The surface that this nanobody covered on ribonuclease Z from Bacillota consisted mostly of loops, with a few strand residues and a small piece of helix. It offered a mix of nonpolar side chains, polar groups and exposed backbone.

Target sequence: MIIAACVDDAMGMAFNHRRQSRDVLLIRRLLQRAAGRTVWIHPDSAVLFEAQEAGSVRAAEDFLQQAGSGDICFVETAAFASWADEIEEIWLYRWNRAYPGDVFFPISLTQGWKLAEKTDFSGNSHACITEEIYKK

Starting nanobody: QVQLQESGGGLVQPGGSLRLSCAASGSISSPYNSGWYRQVPGKERELVATILDNGNTVFADSARGRFTISRGNAKNTVYLQMNNLKPEDTAVYYCWSFELGTSLTPTWGQGTQVTVSS

Every structure here was predicted, and every binding outcome was computed from those models rather than measured. Residues are numbered sequentially along each chain, not by an antibody scheme.

In the starting model, the binder's CDR3 lay along target D102 to S108 and reached the helix at A79. CDR2 covered target D9 to M11, both CDR1 and CDR2 met target S108, and framework residues touched target F15, R18, P100 and G101. Each round edited the running best, initially this starting design, and was compared with it.

## Round 1: N33→Y

Binder N33, in CDR1, only grazed target M11. With tyrosine there, computed binding went up sharply, and the variant became the running best. Y33 packed against target M11 and F104 and hydrogen-bonded to the backbone of F105. Its ring probably filled a nonpolar gap while placing the hydroxyl within reach of the main chain.

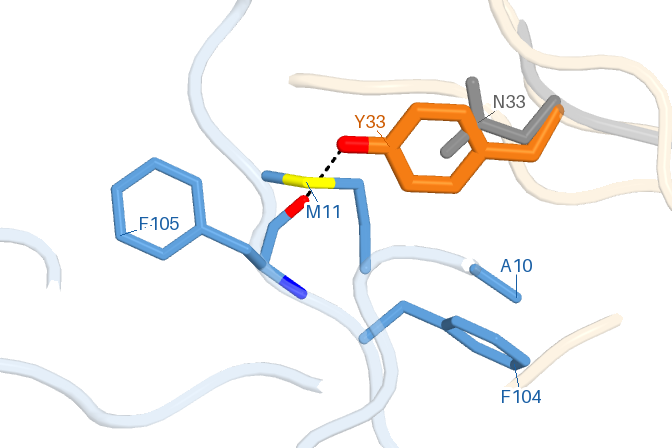
N33→Y, with the old side chain in gray, the new one in orange, and target A10, M11, F104 and F105 in blue. These views use one predicted model apiece and draw its polar contacts as dashes; the discussion ignores those that don't recur across predictions.

## Round 2: Y33→V

Valine replaced the new tyrosine, which touched target M11, F104 and the F105 backbone. Computed binding went down steeply, so Y33 stayed. V33 made no lasting contact with the target, suggesting that nonpolar character was of little use without reach.

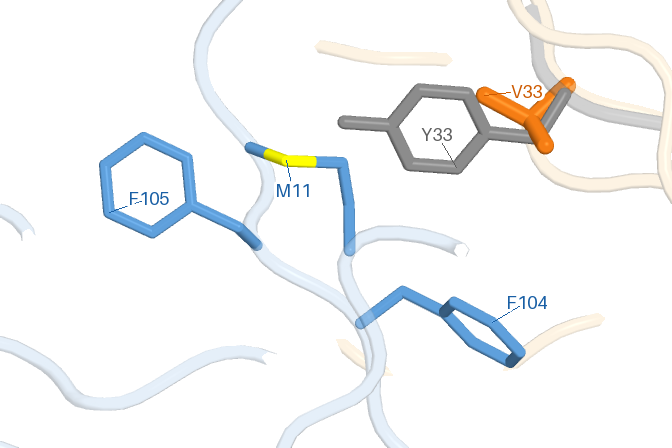
Y33→V beside target M11, F104 and F105.

## Round 3: D53→Q

In CDR2, binder D53 hydrogen-bonded to target S108. Changing it to glutamine sent computed binding far down. The variant could not be placed reliably on the target, so its contacts were unknown. The longer, neutral side chain may have been a poorer partner for the serine.

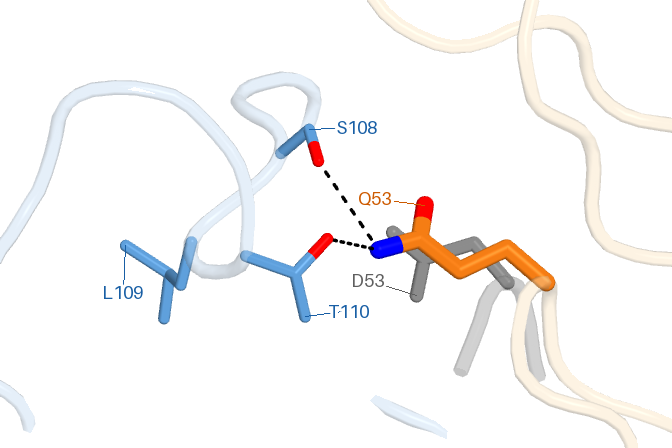
D53→Q with target S108, L109 and T110.

## Round 4: F98→V

Binder F98, in CDR3, rested against target F104 and P106. Valine left computed binding about level, and the running best kept F98. V98 still touched target F104 but no longer P106, so that second contact appeared to contribute little.

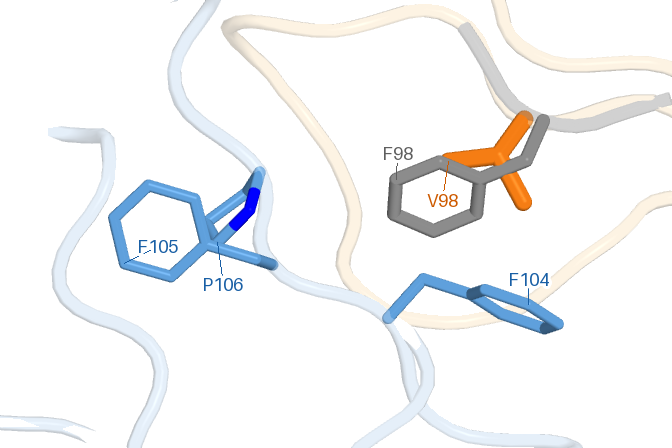
F98→V near target F104, F105 and P106.

## Round 5: L100→I

The CDR3 residue L100, which lay against target P106 and S108, became isoleucine. Computed binding went down by a wide margin. I100 kept both contacts and added target I107, so the contacts did not explain the loss. Branching next to the backbone may have suited the loop poorly.

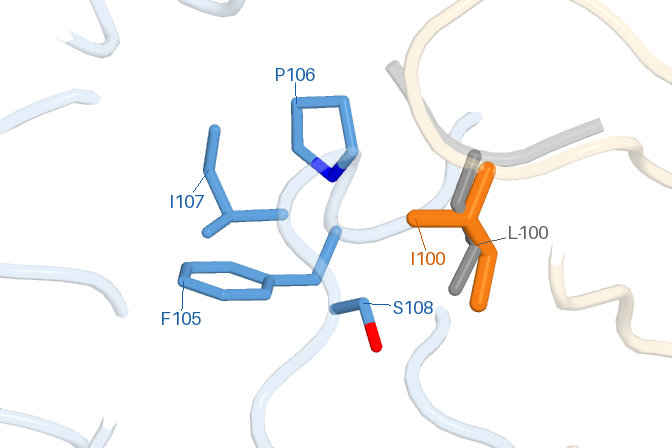
L100→I alongside target F105 through S108.

## Round 6: N54→Y

Tyrosine was placed at CDR2 position 54, where asparagine had just brushed target T110. Computed binding went down, and N54 was retained. Y54 made fuller contact with T110, but a large ring against this small polar residue perhaps cost more than it returned.

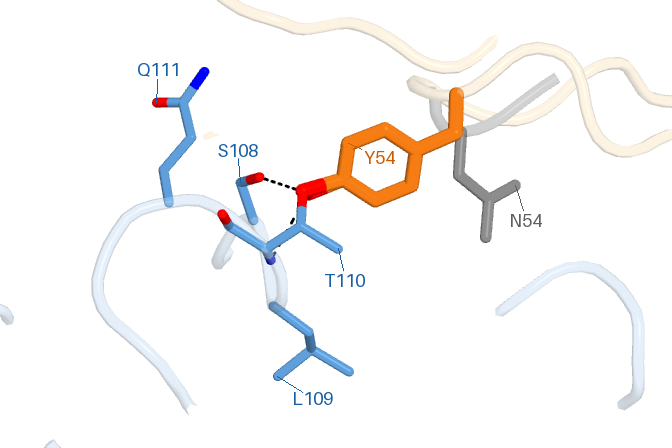
N54→Y with target S108 through Q111.

## Round 7: L100→P

This edit put proline in place of binder L100, the neighbor of target P106 and S108. It drove computed binding far down. The proline touched target P106, I107 and S108, while binder Y33 lost its hydrogen bond to the target F105 backbone. Proline's constrained backbone may have reshaped CDR3 and disturbed the fit nearby.

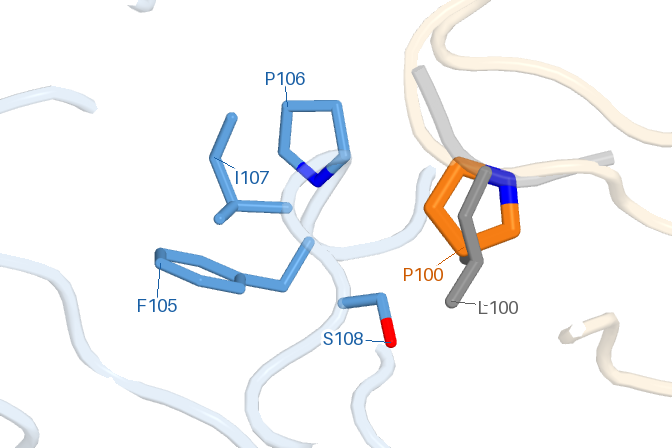
L100→P beside target F105 through S108.

## Round 8: T50→W

Binder T50, in CDR2, sat against target A10. When it became tryptophan, computed binding went down heavily. W50 reached target F104 as well as A10, but binder L104 lost target A79, and binder P106 lost target D102. The bulky ring probably acted as a wedge that displaced part of CDR3.

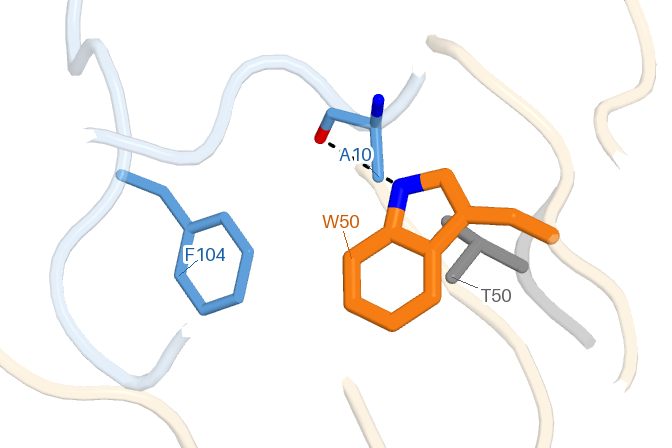
T50→W with target A10 and F104.

## Round 9: P31→I

Isoleucine replaced CDR1 residue P31, which contacted target S108 and Q111. The result was a large step down in computed binding. I31 kept only the Q111 contact. Proline's compact, rigid ring may have held CDR1 in a shape that met both target residues.

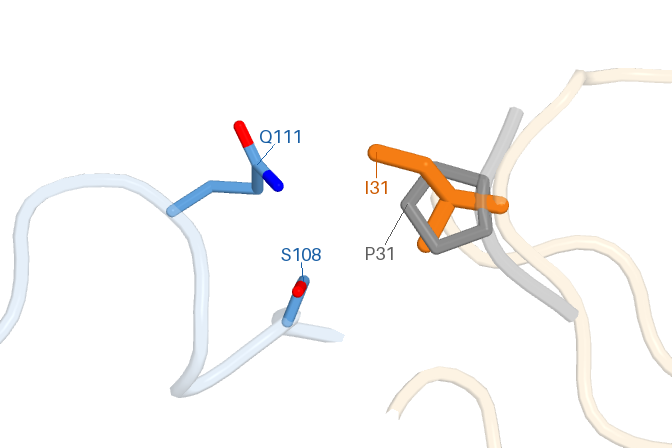
P31→I near target S108 and Q111.

## Round 10: L100→K

Binder L100, packed against target P106 and S108, was changed to lysine. Computed binding went down sharply. K100 kept both contacts, and binder F98 gained one with target F105. However, binder E44 lost a hydrogen bond to target N16, and binder L52 and V58 lost target M11 and A10, respectively. Accommodating a long, charged side chain seemed to have shifted the wider interface.

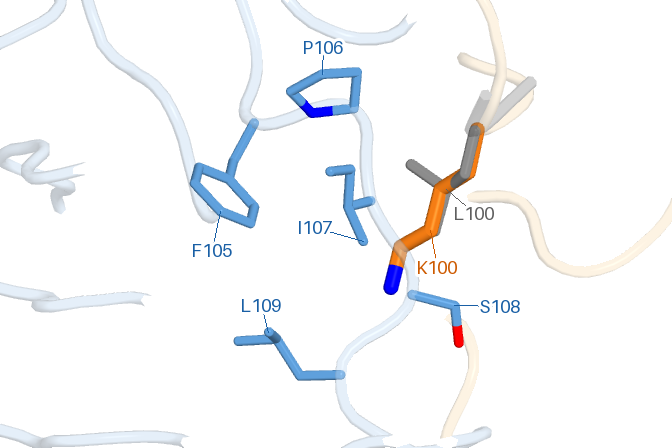
L100→K alongside target F105 through L109.

## Round 11: Y33→E

Glutamate took the place of binder Y33, which lay against target M11 and F104 and bonded to the F105 backbone. Computed binding went far down, and the prediction gave no dependable binding arrangement. A likely cause was the loss of the ring, compounded by a negative charge facing a nonpolar patch.

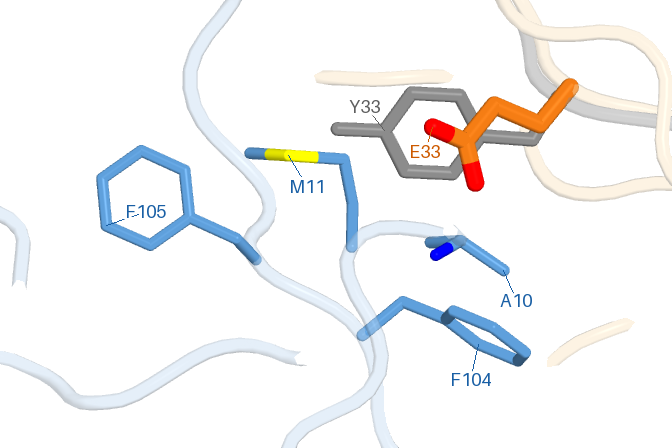
Y33→E, laid onto the earlier design's pose, with target A10, M11, F104 and F105.

## Round 12: D53→W

Binder D53, the hydrogen-bond partner of target S108, became tryptophan. This brought computed binding down a long way. W53 leaned on target T110 instead, while binder P31 lost target S108 and binder L52 lost target M11. Together with the glutamine result, this suggested a need for a short, possibly charged, hydrogen-bond acceptor.

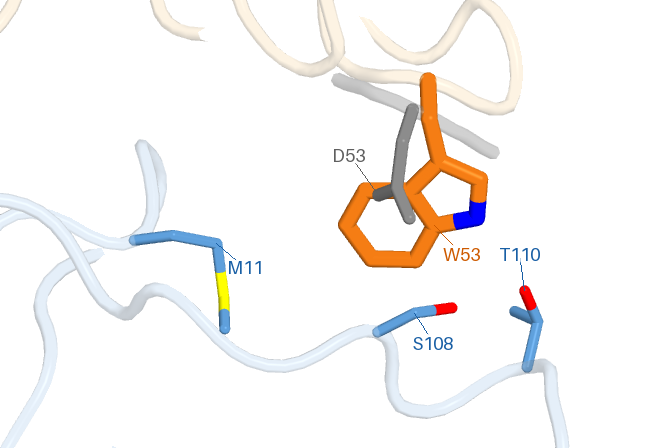
D53→W with target M11, S108 and T110.

## Round 13: N54→K

Binder N54, in only faint contact with target T110, was exchanged for lysine. Computed binding went down. Like the earlier tyrosine, K54 packed against T110, so the contacts offered no clear cause. Asparagine readily adopts turn conformations and may have suited CDR2 better than either larger residue.

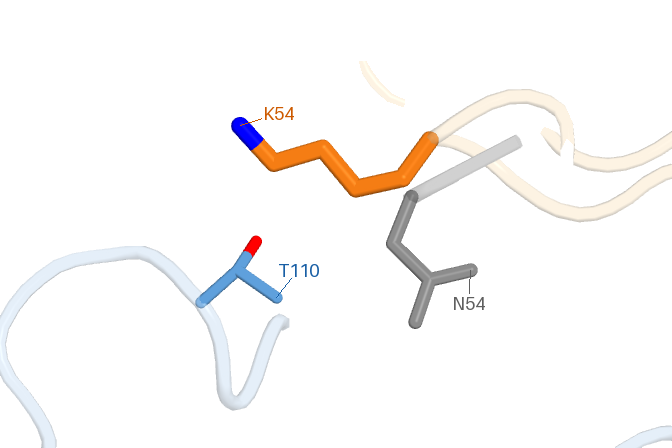
N54→K beside target T110.

## Round 14: F98→H

Histidine replaced binder F98 where it met target F104 and P106. Computed binding was essentially unchanged, and the edit was not carried forward. H98, like valine, touched only F104. The position appeared tolerant of both size and polarity, at least while that contact remained.

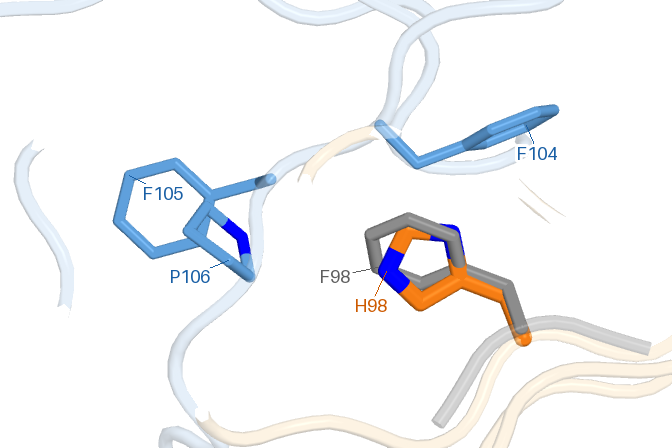
F98→H near target F104, F105 and P106.

## Round 15: L104→E

Binder L104, in CDR3, touched A79 in the target helix. With glutamate in its place, computed binding went up, making N33→Y/L104→E the running best. E104 packed against both target A78 and A79, with no salt bridge or hydrogen bond seen. Its methylene groups may have covered the alanines while the carboxylate stayed in water, which would suit a partly exposed site.

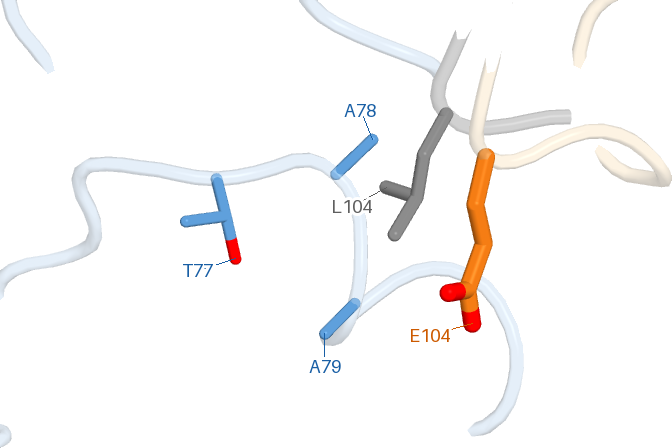
L104→E with target T77, A78 and A79.

## Round 16: V58→Y

On the new running best, tyrosine replaced CDR2 residue V58, which contacted target D9 and A10. Computed binding went down steeply, and V58 stayed. Y58 kept only D9. Binder D53 gained a hydrogen bond to target T110, but binder P106 lost target D102. The ring was probably too large for the space and tilted the binder.

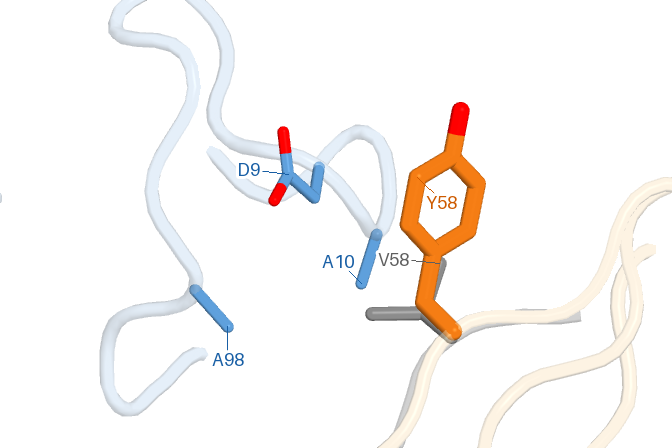
V58→Y near target D9, A10 and A98.

## Round 17: Y33→I

Isoleucine was tried in place of binder Y33, the partner of target M11, F104 and the F105 backbone. The edit sent computed binding far down and was discarded. I33 only skimmed target A10 and M11. Like valine, it apparently lacked the reach of tyrosine, and its side chain could not form the hydrogen bond.

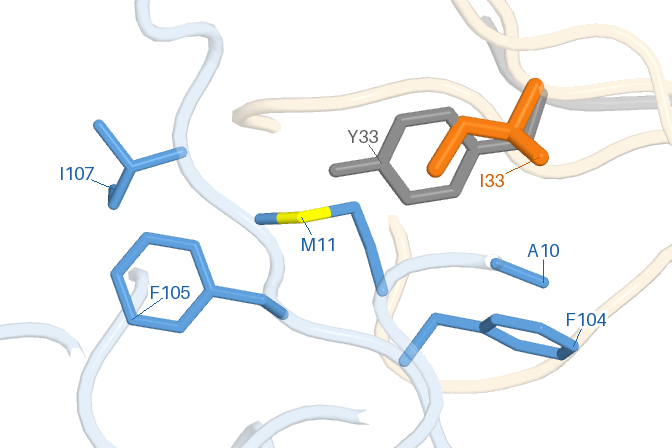
Y33→I with target A10, M11, F104, F105 and I107.

## The overall best and what the target favored

The overall best design was N33→Y/L104→E. Its computed binding was far above that of the start, and its interface was predicted with confidence.

Final nanobody: QVQLQESGGGLVQPGGSLRLSCAASGSISSPYYSGWYRQVPGKERELVATILDNGNTVFADSARGRFTISRGNAKNTVYLQMNNLKPEDTAVYYCWSFELGTSETPTWGQGTQVTVSS

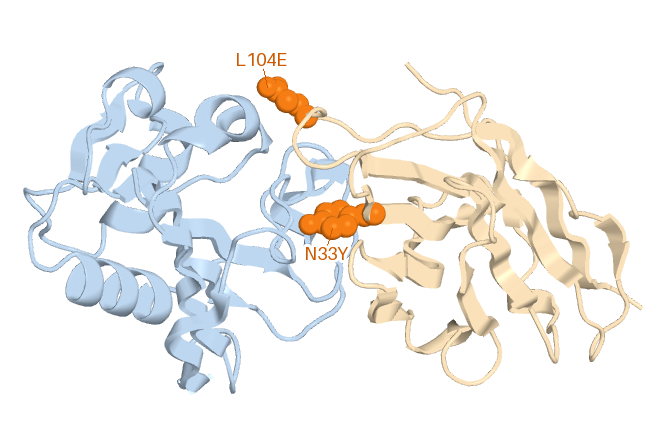
The whole final complex, with the target in pale blue, the binder in pale orange, and the side chains from N33→Y/L104→E as orange spheres.

The predictions favored a binder that covered the nonpolar patch formed by target A10, M11, F104 and P106 and hydrogen-bonded to the nearby backbone. Tyrosine at binder position 33 did both, although no round separated the value of its ring from that of its hydroxyl. Binder W96 and P106 also lay against target F104, while binder Y37 and G101 bonded to the backbone of target G101 and P106, respectively. These four binder residues were never edited, so their importance was untested.

Around that core, the models preferred proline at binder position 31, aspartate at 53 facing target S108, asparagine at 54, and leucine at 100, where even isoleucine fared badly. They favored compact side chains at binder positions 50 and 58, near target A10, and glutamate over leucine at binder position 104, beside the helix. Binder position 98 accepted phenylalanine, valine or histidine about equally.

The predictions argued against short aliphatic or acidic residues at binder position 33, against added bulk in CDR2, and against β-branching, proline or a positive charge at binder position 100. An extra contact was a poor guide by itself, since several edits gained one while computed binding went down, often with contacts lost elsewhere.